The target is an Asn/Gln amidotransferase domain-containing protein from Chloroflexota.

Target sequence: MERFVEIGKAHNLSKSEIAKLGSNWLLGESSRIINASNIDFTDFALRVSPERLARLTDLLVKGSITGTTAKPVLEEMYRTGQGAEDIINRQGLSQISDQEALEAEVVAVISSNHKAVADYKAGKTEALKFLVGQVMRATKGRANPGLVSELLKGKLEGQ

Starting binder: SKMYNNAMNELRQIMKEFEENLDDVKVLKKLIKKLEKIYKKFSKKLKALKKAYKKDPGSKKLQKQILEVQYIMVAARAIKRLVEMVKVMTENS

Co-folded model of the target and the binder:
């Protein structure tokens, strides 16, 4: 009882949104994939087992993923034969690896810019903008500047 | 198959009534009972199919029927959980 009330409020799912999980995902999306791809039911069910579909539904109900995110996950489950959690973990591992690479670039910029580091530690806050710019250049603009700023602050203030 | 299509159509009818009656606890309780009956019916069928499969391993017909019944049961149980969640929300409103 408490868990259902807490889940509903914490994830902002309305009664209508909860009901649409049943119609859209349990009854709709598997049929859409089968029909669109002219696939036999047995072939689909061997790739997306009943247990894996149930697990995807649990993730949706808990609010761990949204319906928008769950659609490509289901398509990937069919394409690869993997479970929803495995697919989500691969994406999260890719994000962790990106963050590890970003941290390495931040450390490299700190090690290569002693004057700006000293200026920042002396209270010259404009030096942070210079260091962020160096990291953005090193990552060819692919890094998130806000995350870069937070990583720089964390590294410099923890020294 | 006809069995699978009939069961899925029944679940679609239940979902339509669920979506139309989100605030009516008596209807929601009725739907939960219907879903329990569907689950129990196919649980019994699954046991019979699994026994038949042990006697005829590798039968593609039985494998398909087992997968179909398992899909029906997963859908019925998942929909029942959704109806139960909305029933609790409605009772607490």
């Amino acid at each position: 009882m408490e868990r259902f009330v807490e889940i509903g409020k914490a994830h902002n799912l309305s009664k209508s949104e909860i009901a649409k999980l049943g119609s859209n995902w349990l009854l709709g999306e598997s049929s859409r994939i089968i029909n669109a791809s002219n696939i036999d039911f047995t072939d689909f069910a061997l790739r997306v087992s009943p247990e894996r579909l149930a697990r995807l539904t649990d993730l949706l109900v808990k609010g761990s993923i949204t319906g928008t995110t769950a659609k490509p996950v289901l398509e990937e489950m069919y394409r690869t034969g993997q479970g929803a959690e495995d697919i989500i973990n691969r994406q999260g591992l890719s994000q962790i690896s990106d963050q590890e690479a970003l941290e390495a670039e931040v450390v490299a910029v700190i090690s290569s810019n002693h004057k700006a580091v000293a200026d920042y530690k002396a209270g010259k806050t404009e030096a942070l903008k210079f260091l962020v710019g160096q990291v953005m250049r090193a990552t060819k603009g692919r890094a998130n500047p806000g995350l870069v700023s937070e990583l720089l602050k964390g590294k410099l203030e923890g020294q | 198959s006809k069995m699978y299509n009939n069961a899925m159509n029944e679940l679609r009818q239940i979902m339509k009534e669920f979506e139309e009656n989100l605030d009516d606890v008596k209807v929601l309780k009725k739907l939960i009972k219907k879903l329990e009956k569907i689950y129990k019916k196919f649980s019994k069928k699954l046991k019979a199919l699994k026994k038949a499969y042990k006697k005829d391993p590798g039968s593609k017909k039985l494998q398909k029927q087992i997968l179909e019944v398992q899909y029906i049961m997963v859908a019925a149980r998942a929909i029942k959980r959704l109806v139960e969640m909305v029933k609790v929300m409605t009772e607490n409103s």

Every structure and binding outcome here comes from computation, not measurement.

Q: Binder Tyr71 nestles among target Phe41, Phe44, Ala45, Pro50 and Leu53 and hydrogen-bonds to the Val48 backbone, while binder Arg81 forms a salt bridge with target Asp58. What does p.Tyr71Trp + p.Arg81Met, both in helix 3, do?

A: Predicted affinity decreases. Trp71 touches target Ser30, Phe41, Phe44 and Leu53, and Met81 meets target Phe4 and Val61. Both polar links disappear, and either loss could contribute.

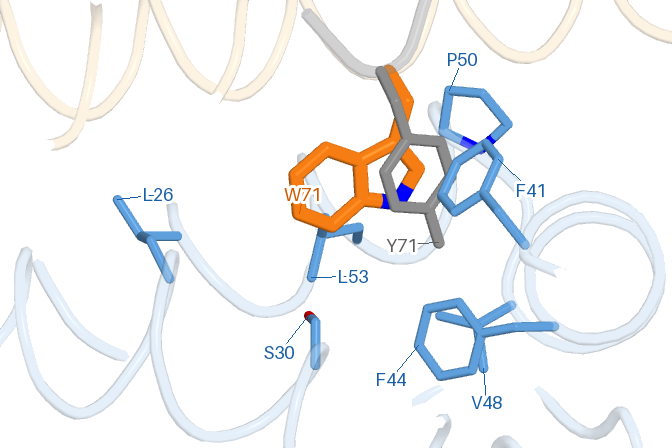
Binder edit p.Tyr71Trp (old side chain gray, new orange), with target residues including Phe41, Phe44 and Val48 in blue. Each close-up shows one of several predicted models, with close polar atoms joined by dashes; a bond that most other predictions lack is treated as absent in the text.

Q: Binder Leu67 rests against target Ala45 and Leu46, and binder Ala75 grazes target Leu26. How does p.Leu67Tyr + p.Ala75Asn fare?

A: It is predicted to be tolerated, and the parent sequence stays. Tyr67 contacts target Phe41, Ala45, Ser49 and Pro50 and hydrogen-bonds to the Val48 backbone, while Asn75 makes little contact. Binder Tyr71 and Val74 lose some packing, perhaps cancelling the gain.

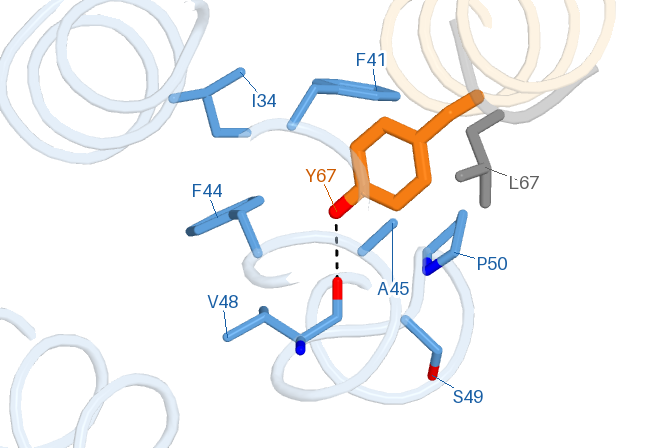
Binder edit p.Leu67Tyr beside target Phe41, Val48 and Pro50.

Q: In helix 1, binder Arg12 leans on target Leu27. What about p.Arg12Lys?

A: Predicted affinity holds steady, and the edit is not kept. Lys12 also lies against Leu27, as suits another long, flexible side chain.

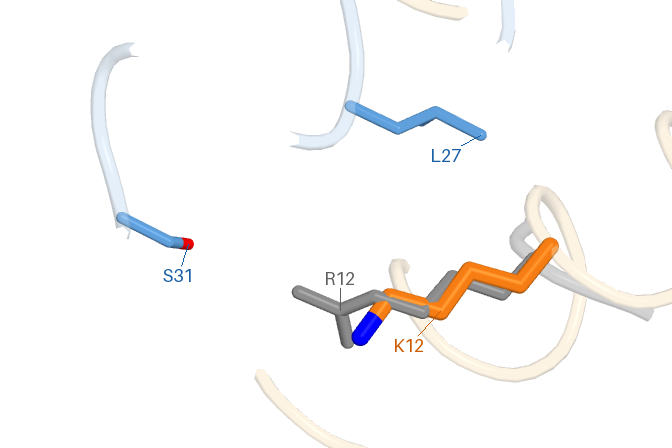
Binder edit p.Arg12Lys with target Leu27 and Ser31.

Q: Binder Ala78 sits against target Leu26, and binder Leu82 against target Ile18 and Leu21. What follows from p.Ala78Arg + p.Leu82Gln?

A: The pair is expected to reduce affinity. Arg78 touches target Leu26 and Ala54 and pairs with Asp58; Gln82 touches target Ile18 and Gly22 and hydrogen-bonds to Ser23. These links may not repay the cost of burying polar groups on a hydrophobic surface.

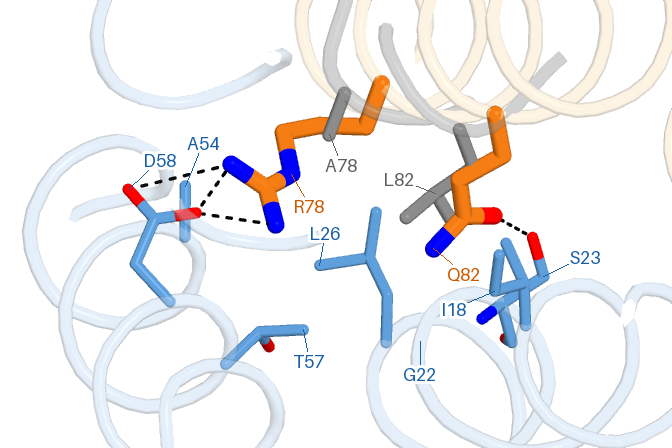
Binder edits p.Ala78Arg + p.Leu82Gln near target Ile18, Ser23, Leu26 and Asp58.

Q: Binder Arg12 and Met85 contact target Leu27 and Val61, respectively. How does p.Arg12Val + p.Met85Ile compare?

A: This variant is predicted to be neutral and is set aside. Val12 only brushes Leu27, while Ile85 turns to target Phe4 and Ile7, apparently trading one hydrophobic contact for another.

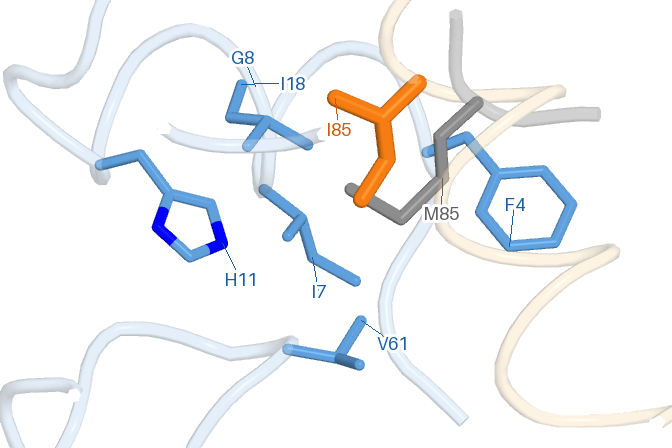
Binder edit p.Met85Ile near target Phe4, Ile7 and Val61.

Q: Binder Ala78 presents a methyl group to target Leu26. What does p.Ala78Val do?

A: Computed affinity hardly moves, so alanine stays. Val78 keeps Leu26 and adds target Ala54 and Thr57, suggesting room for a slightly larger side chain but little reward.

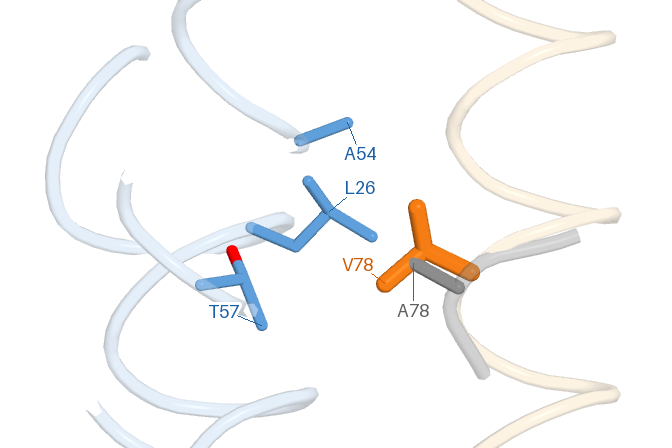
Binder edit p.Ala78Val with target Leu26, Ala54 and Thr57.

Q: Binder Met15 spans target Ala19, Gly22, Ser23 and Leu27, while binder Leu67 meets target Ala45 and Leu46. What about p.Met15Ala + p.Leu67Tyr?

A: The combination is predicted to be tolerated, but is not adopted. Ala15 skims target Ser23 and Leu27, and Tyr67 again bonds to the target's Val48 backbone. It also contacts target Phe41 and Phe44 as binder Tyr71 loses them, so the tyrosines may compete.

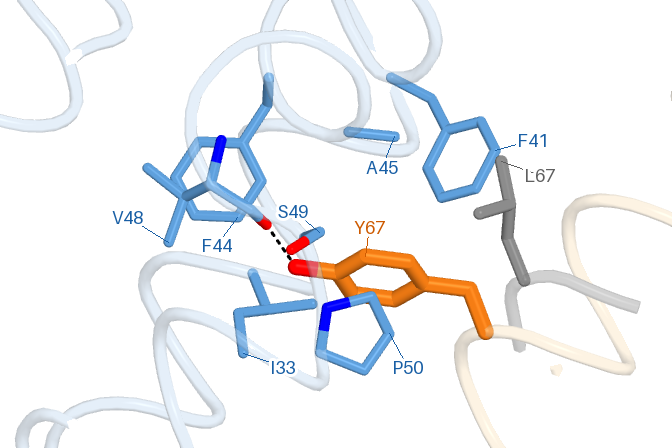
Binder edit p.Leu67Tyr near target Phe41, Phe44 and Val48.

Q: Binder Leu67 covers target Ala45 and Leu46, beside binder Tyr71 in the target's Phe41 and Phe44 pocket. What happens with p.Leu67Glu + p.Tyr71Gln?

A: It is predicted to destabilize the complex. The binder shifts, Glu67 finds no lasting partner, and Gln71 just reaches target Asn35. These polar side chains probably match the hydrophobic patch poorly.

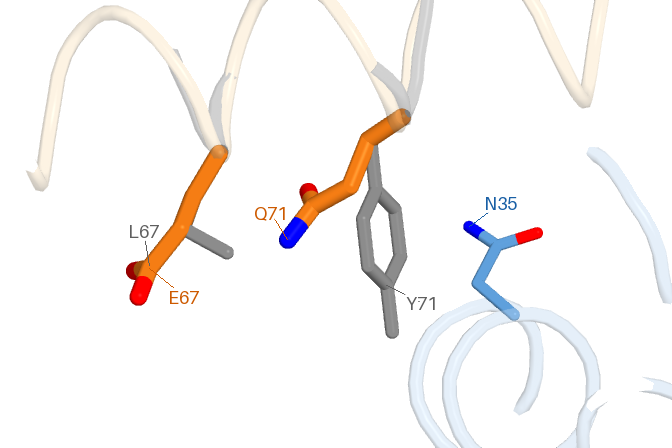
Binder edits p.Leu67Glu + p.Tyr71Gln near target Asn35, with the old binder overlaid on the new pose.

Q: Binder Met15 still lies across target Ala19, Gly22, Ser23 and Leu27. What does p.Met15Ala do alone?

A: Predicted affinity increases, and this variant becomes the parent sequence. Ala15 rests on target Ser23, while binder Glu19 and Val74 gain packing against target Ala19 and Leu53, respectively. Less bulk may let the helices settle together, a benefit that p.Leu67Tyr apparently masks.

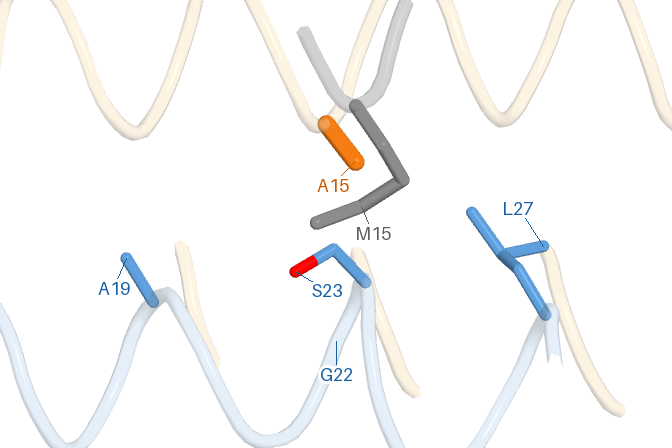
Binder edit p.Met15Ala facing target Ala19, Gly22, Ser23 and Leu27.

Q: Binder Tyr71 fills its pocket and bonds to target Val48, while binder Ile79 touches target Leu27. How does p.Tyr71Leu + p.Ile79Leu fare?

A: It is predicted to be severely damaging. Leu71 contacts only target Ile34, Leu79 grazes target Gly22 and Leu26, and the binder moves, shedding helix 1 contacts. Every variant replacing Tyr71 has fared worse, suggesting that its ring and hydroxyl matter, though each carries a second edit.

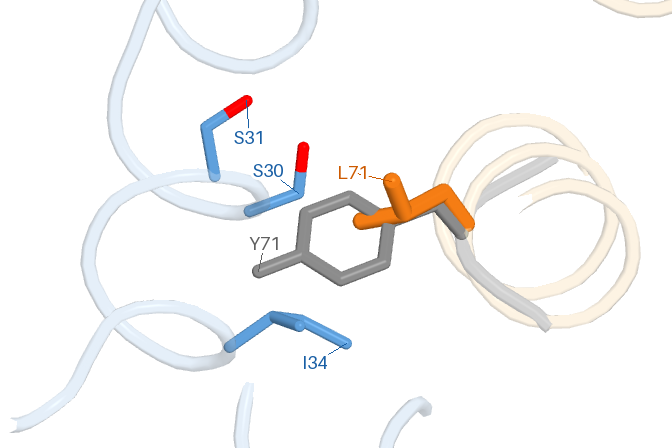
Binder edit p.Tyr71Leu near target Ser30, Ser31 and Ile34, with the old binder overlaid on the new pose.

Q: Binder Arg81 pairs with target Asp58 and touches Val61, while binder Met85 now only skims target His11, Ile18 and Val61. What about p.Arg81Gln + p.Met85Arg?

A: The pair is expected to enhance affinity, and both edits are carried forward. Gln81 makes only light contact, but Arg85 lies along target Ile18 and hydrogen-bonds to the Val61 backbone. Binder Arg77 takes over the salt bridge to target Asp58, plausibly covering for Arg81.

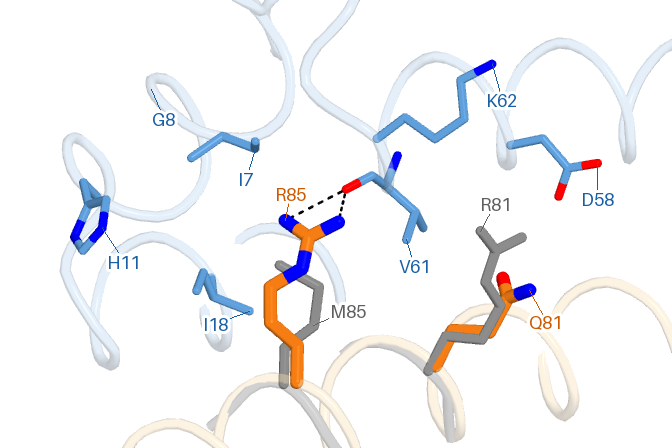
Binder edits p.Arg81Gln + p.Met85Arg near target Ile18, Asp58 and Val61.

Q: Binder Gln13, in helix 1, has no consistent target partner. What does p.Gln13Lys do?

A: Predicted affinity is essentially unchanged, as is the parent sequence. Lys13 likewise finds no partner, which probably explains the indifference.

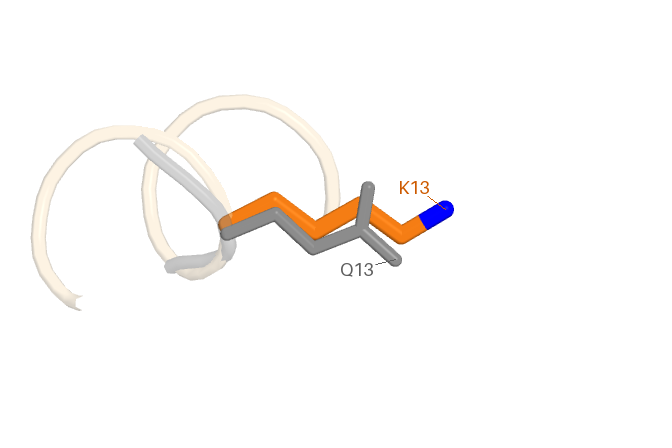
Binder edit p.Gln13Lys, with no target residue near enough to draw.

Q: Binder Glu20 makes no lasting target contact, and binder Ala75 just brushes target Leu26 and Leu27. How does p.Glu20Lys + p.Ala75Phe compare?

A: It is predicted to stabilize the complex, and both edits join the parent sequence. Phe75 fits against target Leu26, Ser30 and Leu53. Binder Arg12 gains a hydrogen bond to target Ser31, and binder Tyr71 reaches target Ile34. Since Lys20 stays unengaged, the ring filling a hydrophobic gap is the likelier cause, although a charge effect cannot be excluded.

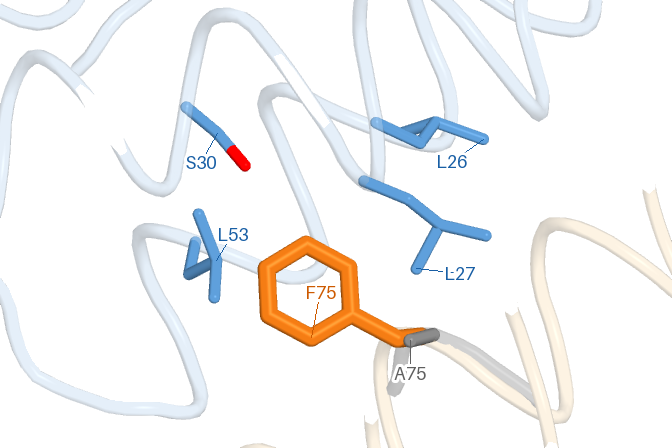
Binder edit p.Ala75Phe with target Leu26, Leu27, Ser30 and Leu53.

Q: Binder Ala78 remains against target Leu26. What follows from p.Ala78Gly?

A: Predicted affinity decreases sharply. Gly78 has only glancing contact with target Leu26, Thr57 and Val61. Removing the methyl probably leaves a cavity, and glycine may also loosen helix 3.

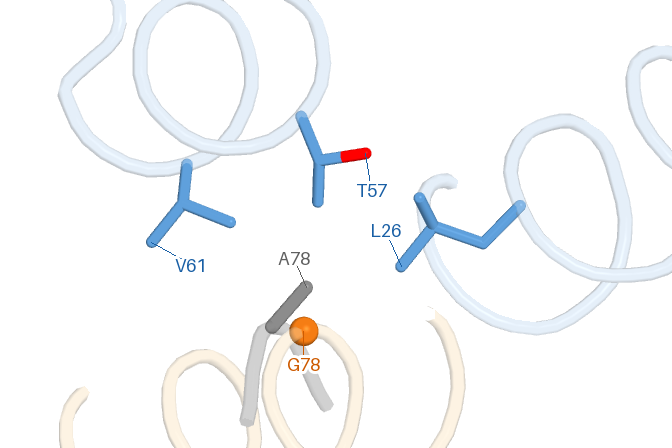
Binder edit p.Ala78Gly with target Leu26, Thr57 and Val61.

Q: Binder Arg12 now lies on target Leu27 and hydrogen-bonds to its backbone and to Ser31, while binder Gln63 grazes target Thr42 and Leu46. What does p.Arg12Phe + p.Gln63Ser do?

A: This variant is predicted to be damaging. Phe12 keeps the Leu27 contact without either hydrogen bond, and Ser63 loses touch with the target. Lysine and valine are tolerated at position 12 before the Ser31 bond appears, so arginine may matter more now, though the ring's bulk or Ser63 could also be responsible.

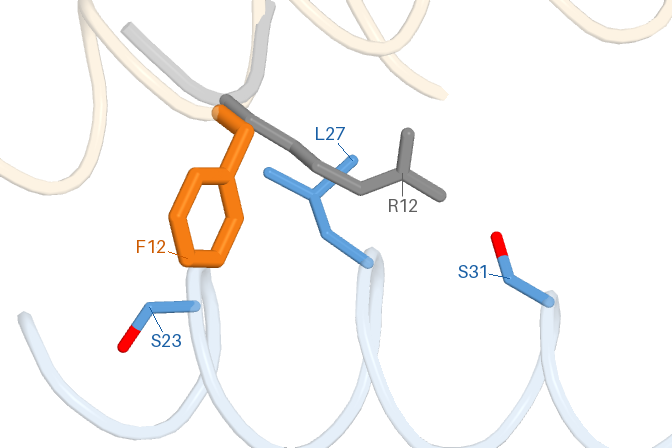
Binder edit p.Arg12Phe with target Ser23, Leu27 and Ser31.

The best design overall carries p.Met15Ala + p.Glu20Lys + p.Ala75Phe + p.Arg81Gln + p.Met85Arg. Its predicted affinity is far above that of the start, and its interface is modelled with confidence.

Final binder: SKMYNNAMNELRQIAKEFEKNLDDVKVLKKLIKKLEKIYKKFSKKLKALKKAYKKDPGSKKLQKQILEVQYIMVFARAIKQLVERVKVMTENS

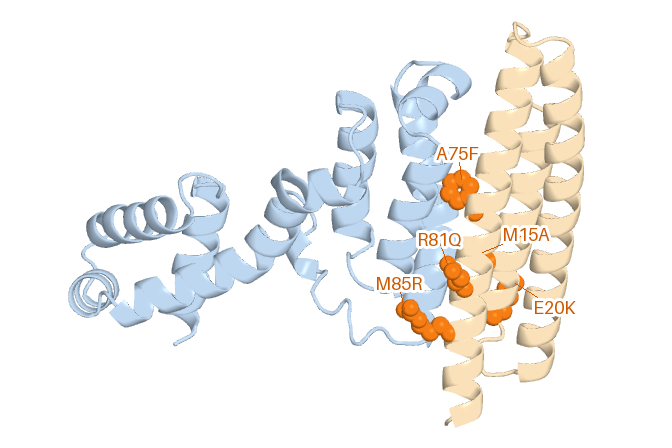
The final complex, with the target pale blue, the binder pale orange and side chains that differ from the start as orange spheres.

The predictions favor a binder whose helix 3 lays a hydrophobic face along the target. That means tyrosine at 71 for the target's Phe41 and Phe44 pocket and Val48 backbone, alanine or valine at 78 against target Leu26, and probably phenylalanine at 75 and leucine at 82. Arginines at 77 and 85 supply polar links to target Asp58 and the Val61 backbone. On helix 1, the models prefer small alanine at 15 and retain arginine at 12 beside target Leu27 and Ser31.

The clearest thing to avoid is glycine at binder position 78. On the less certain evidence of paired edits, the predictions also disfavor replacing Tyr71, putting polar side chains at both 78 and 82, and placing phenylalanine at 12.